A leucine on a surface helix of isopentenyl-diphosphate delta-isomerase, the target, offered a hydrophobic knob for a 67-residue minibinder to close around.

Target sequence: MVEYVTLVNQNDEVIGEMEKMQAHELGLLHRAFSVFVFNSKNELLLQKRSSVKYHSSGLWTNTCCGHPRPDEEVKAAAKRRLKEEMGISCELNFKQTFLYKAKFGNGLTEHEVDHIFIAVYDGNVTPDPAEAEAYKWQPISQIKSEIKTNPEGFTFWFKEIINLF

Starting binder: MSFRIEVEEDDDGKFGPKAYIDLGDDDDDDDDRPPPPIRVRMKPPKTLAEALQKGIDAIAVIAAQLQ

That leucine, target L26, met binder L23, I38 and L66. On the binder's third strand, R41 paired backbones with target E17. Along its helix, V61 lay against target N9 and I15, while I62, Q65 and L66 gathered around target L28. All structures and effects here came from computational prediction and scoring, not measurement. Each step modified the incumbent, the best design so far.

Following D11A and I38Y, the binder was predicted to bind more tightly, and became the incumbent. Y38 kept the isoleucine's contacts with target Q22 and L26 and traded target M18 for E25, adding a hydrogen bond that an isoleucine side chain cannot make. Binder R39 gained a backbone hydrogen bond to target Q22. Loop position 11 made no lasting contact, so tyrosine was the likelier contributor.

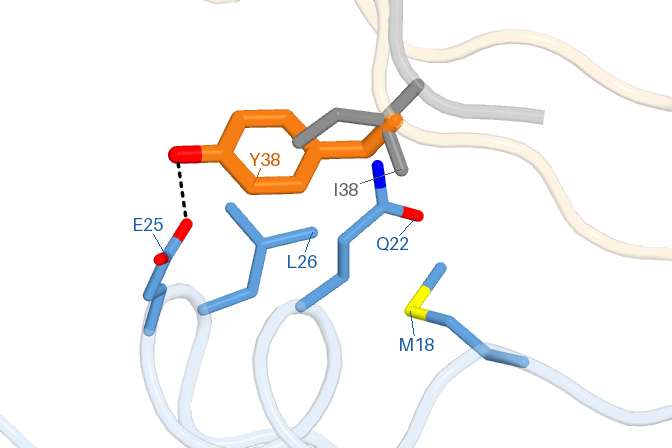
I38Y beside target M18, Q22, E25 and L26, with the old side chain gray, the new orange and target residues blue. Each close-up shows one of several predicted models, with close polar atoms joined by dashes; only those that persist from model to model count as bonds in the text.

The next step tried M42V and I59T; modelled binding dropped sharply. Valine lost the methionine's light touch on target I15 and G16, and neighbouring binder contacts vanished, including K43's salt bridge to target D71. Helix position 59 lay off the interface, where a polar threonine may have disturbed the fold.

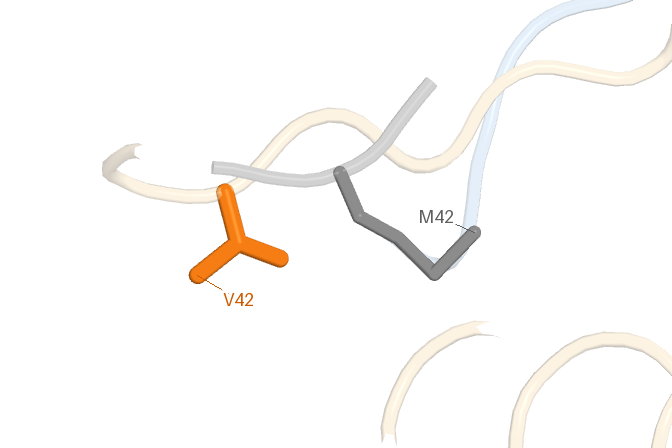
M42V, with the old binder laid onto the new pose and no target residue near enough to draw.

With R39P, E50D and G55A, predicted binding went down. Proline, which has no amide hydrogen, lost the strand's backbone bond to target Q22, and binder V40 left target G16. Neither helix substitution touched the target, though either could have acted indirectly.

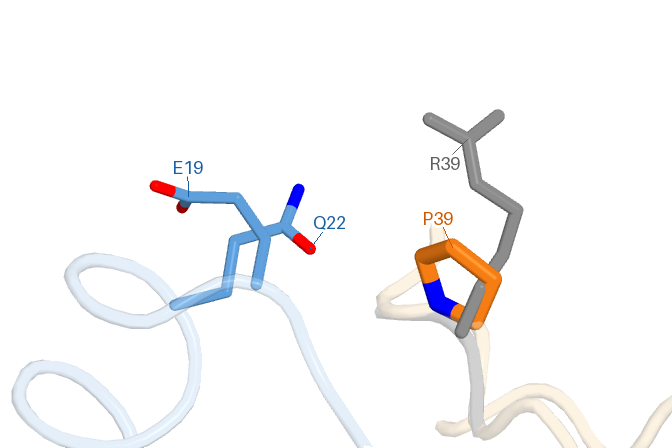
R39P near target E19 and Q22.

Pairing R39P with V61T gave a much looser binder than the incumbent, by prediction. The same strand contacts disappeared, along with Y38's packing against target E25. T61 still met target N9 and I15, but with a hydroxyl replacing a methyl, plausibly a poor exchange beside an isoleucine.

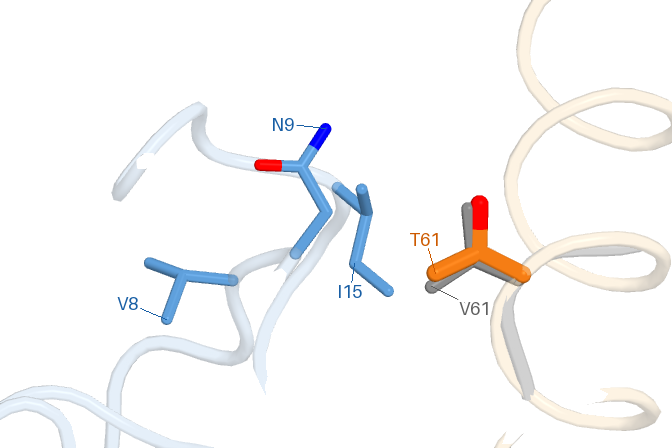
V61T with target V8, N9 and I15.

After V7I, D12Q and M42V, the binder was expected to hold less tightly. Strand position 7 and loop position 12 stayed off the interface, and V42 grazed target I15 and G16 as methionine had. The contacts did not explain the loss.

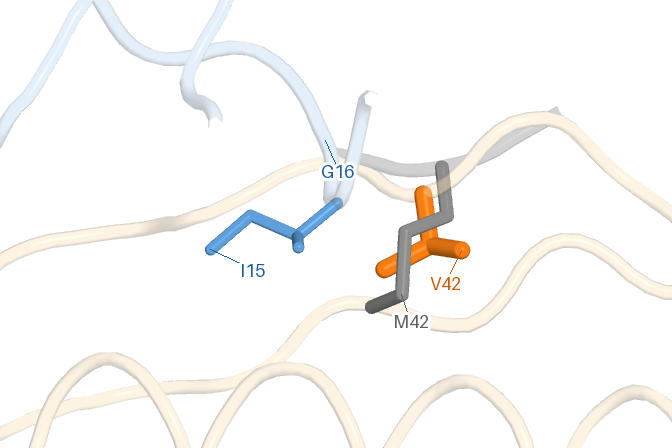
M42V beside target I15 and G16.

L23F and Q65E came next, and computed binding fell steeply. Loop residue F23 still rested on target L26, although binder L66 lost that contact. Q65 had hydrogen-bonded to the backbone of target V8 and L29; E65 kept only the latter bond and leaned on target L28. Glutamate's charged side chain cannot donate to a backbone carbonyl, which may have mattered here.

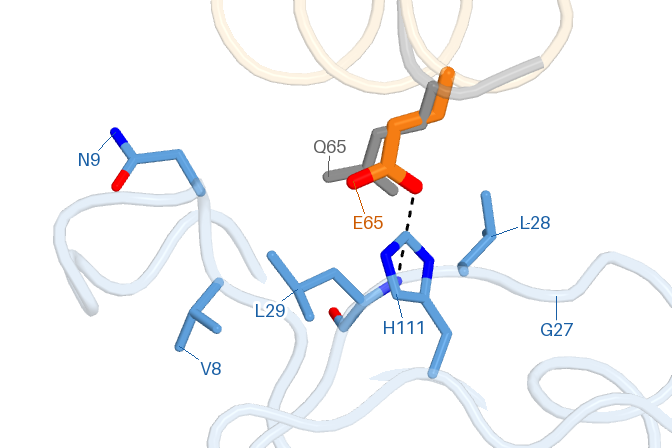
Q65E among target V8, N9, G27, L28, L29 and H111.

When Y38I and V61D were made, predicted binding went far down. Restoring isoleucine gave up the hydrogen bond to target E25. D61 lost target N9 and set a charge against target I15, from which binder I62 withdrew. Stripping water from a carboxylate is costly, so both substitutions may have hurt.

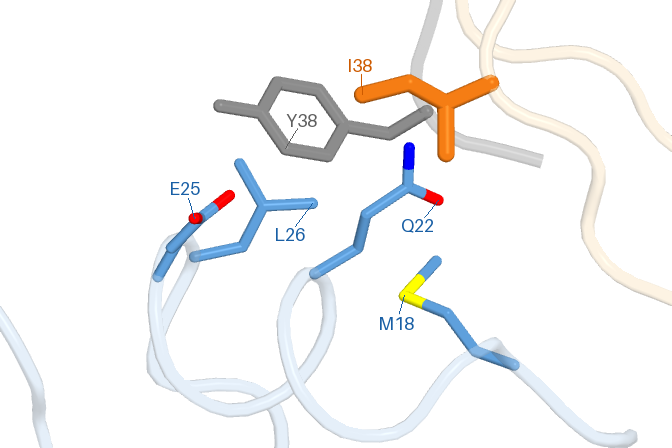
Y38I with target M18, Q22, E25 and L26.

A19V, R39P and P45Q together yielded a tighter predicted binder, the new incumbent. P39 only brushed target E17 and M18, but its neighbour Y38 shifted from target E25 toward E19 and took over the backbone bond to target Q22. Binder Q65 added packing against target L29. Neither V19, in the second strand, nor Q45, in a loop, made steady target contact. Since R39P had also accompanied losses, its partners apparently mattered, perhaps through the binder's own fold.

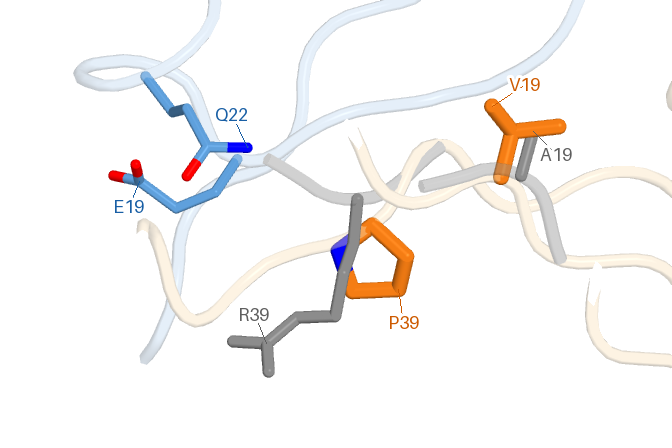
R39P and A19V, with target E19 and Q22.

Following A58T and L66R, the modelled grip weakened. T58, like alanine, scarcely reached target I15. At the helix's end, R66 exchanged packing on target L26 and L28 for a hydrogen bond to the target L26 backbone, probably poor compensation for uncovering hydrophobic surface.

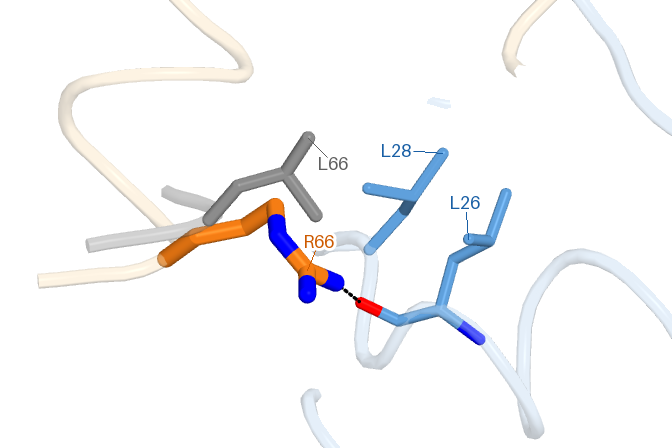
L66R beside target L26 and L28.

Another step tried P37R and L66F; computed binding held about steady, and the incumbent stayed. Loop position 37 skimmed target Q22 either way. F66 kept target L28 but lost target L26, which binder Y38 picked up, so hydrophobic coverage seemed largely preserved.

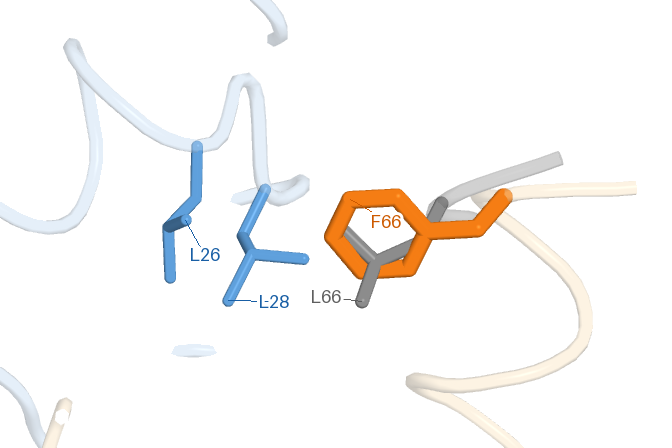
L66F beside target L26 and L28.

With P39I, A58F and L66D in place, expected binding declined. I39 recovered the backbone bond to target Q22, and the bulkier F58 reached target L7 and I15. D66, however, lost hold of target L26 and L28, suggesting that abandoning those leucines outweighed any gains.

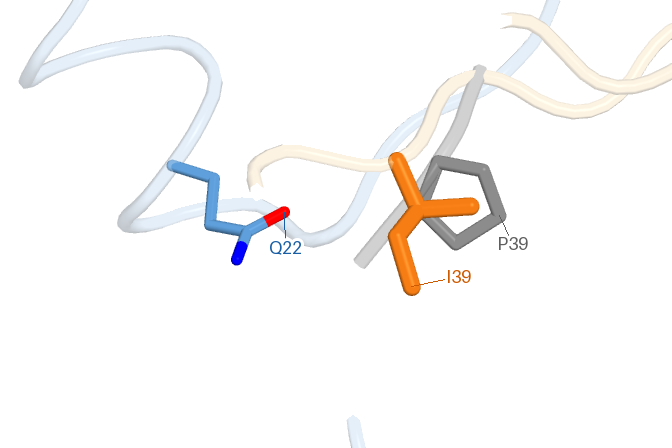
P39I near target Q22.

Evaluating R41Y with Q65H produced a looser predicted binder than the incumbent. Y41 preserved the packing and backbone pairing but lost arginine's salt bridge to target E17 and hydrogen bond to target Y4. H65 lay against target L29 and H111 without glutamine's bonds to the target backbone. Either polar loss could have been responsible.

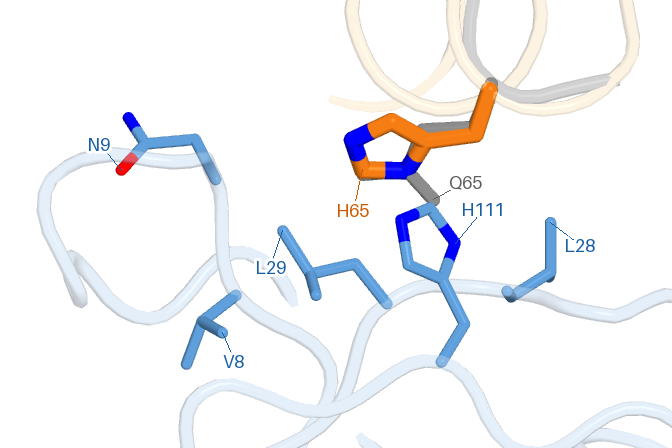
Q65H among target V8, N9, L28, L29 and H111.

After Q65N and L66V, the binder was predicted to bind less tightly. The shorter N65 kept the bond to target L29 and found target K101 and H111, but lost target V8. V66 only grazed target L26 and L28. Both substitutions conserved chemistry, which suggested that reach also mattered.

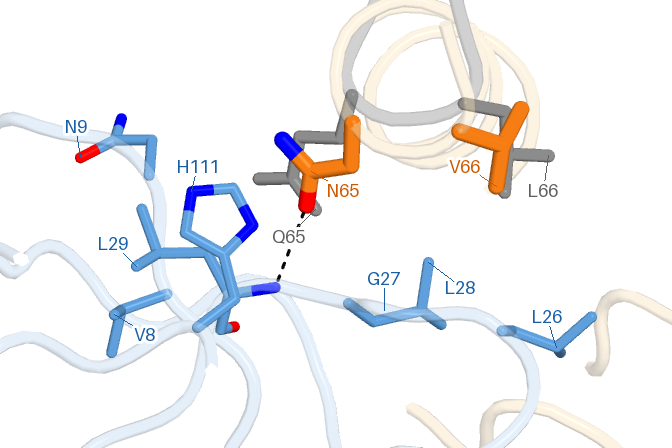
Q65N and L66V with target V8, N9, L26, G27, L28, L29 and H111.

L23I and L66F were tried, and modelled binding remained about level, leaving the incumbent in place. I23 still met target L26, and F66 covered target L26 and L28, consistent with both positions accepting other large hydrophobes. Binder Q65 lost its bond to target V8, so that bond seemed dispensable here.

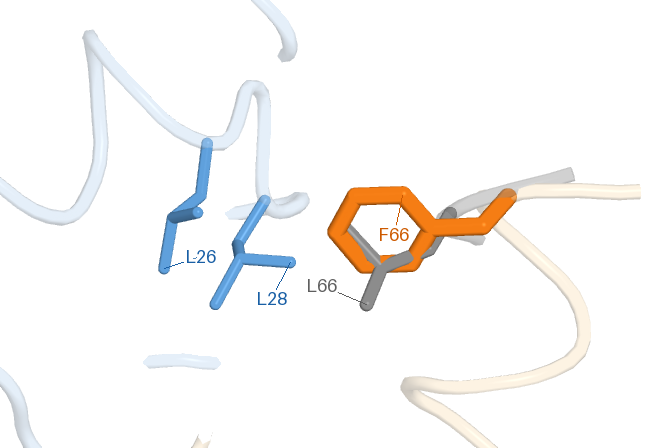
L66F with target L26 and L28.

When D22R and M42V were made, predicted binding went up, and both entered the incumbent. R22, on the second strand, had no steady target contact, and V42 just skimmed target I15 and G16. Binder Y38 moved from target E19 onto M18 and Q22, regaining its hydrogen bond to target E25. M42V had previously accompanied losses, so the charge reversal may have helped near this acidic surface, though it was never tested alone.

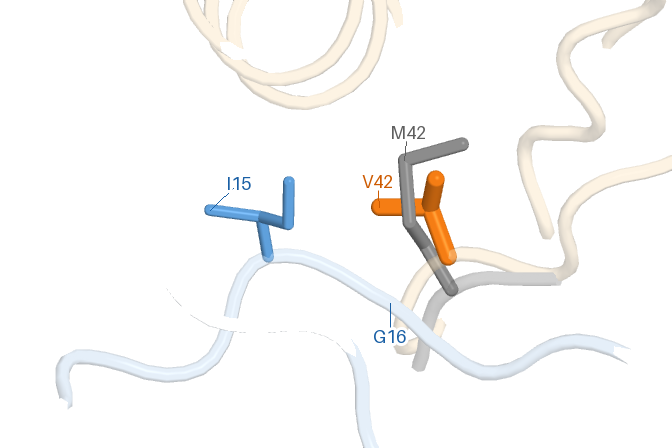
M42V near target I15 and G16.

The combination of Y38R, R41Y and I62F was computed to be a looser binder than the incumbent. R38 turned toward target V2 and E19, giving up tyrosine's packing along the target helix and its bond to target E25. Y41 again forfeited the salt bridge to target E17. F62 added contact with target L7, evidently without rescuing the design.

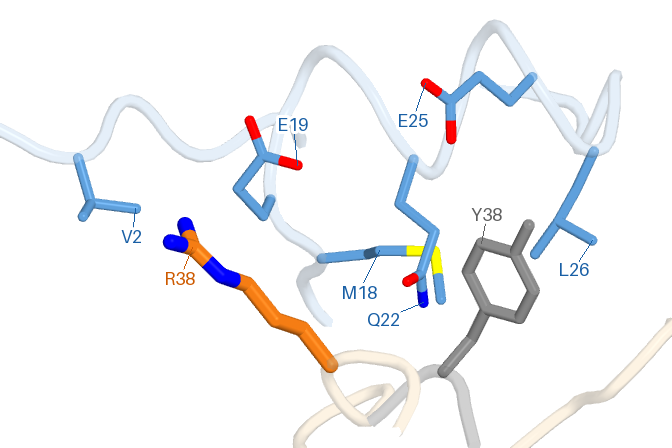
Y38R among target V2, M18, E19, Q22, E25 and L26.

The best design overall carried D11A, A19V, D22R, I38Y, R39P, M42V and P45Q. It was predicted to bind far better than the start, with a confidently modelled interface.

Final binder: MSFRIEVEEDADGKFGPKVYIRLGDDDDDDDDRPPPPYPVRVKPQKTLAEALQKGIDAIAVIAAQLQ

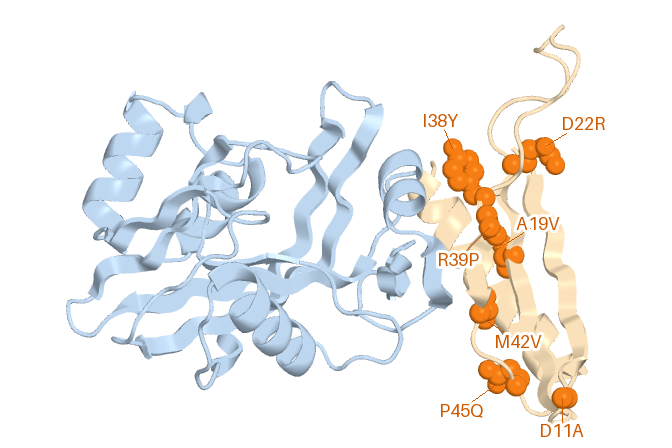
The final complex, with the target pale blue, the binder pale orange and side chains differing from the start as orange spheres.

The predictions favored hydrophobic coverage edged with specific polar bonds, although substitutions always came in groups, leaving each preference an inference. Target L26 and L28 suited sizeable hydrophobes: leucine or isoleucine at binder position 23, and leucine or phenylalanine at 66. Nonpolar binder V40, V61 and I62 covered target L7, I15 and M18. The preferred polar partners were binder Y38 for target E25, binder R41 for target E17, and binder Q65 for the backbone of target V8 and L29. The choices to avoid, by these predictions, were polar or acidic residues at binder position 61, charged or short ones at 66, and the replacements tried for Y38, R41 and Q65.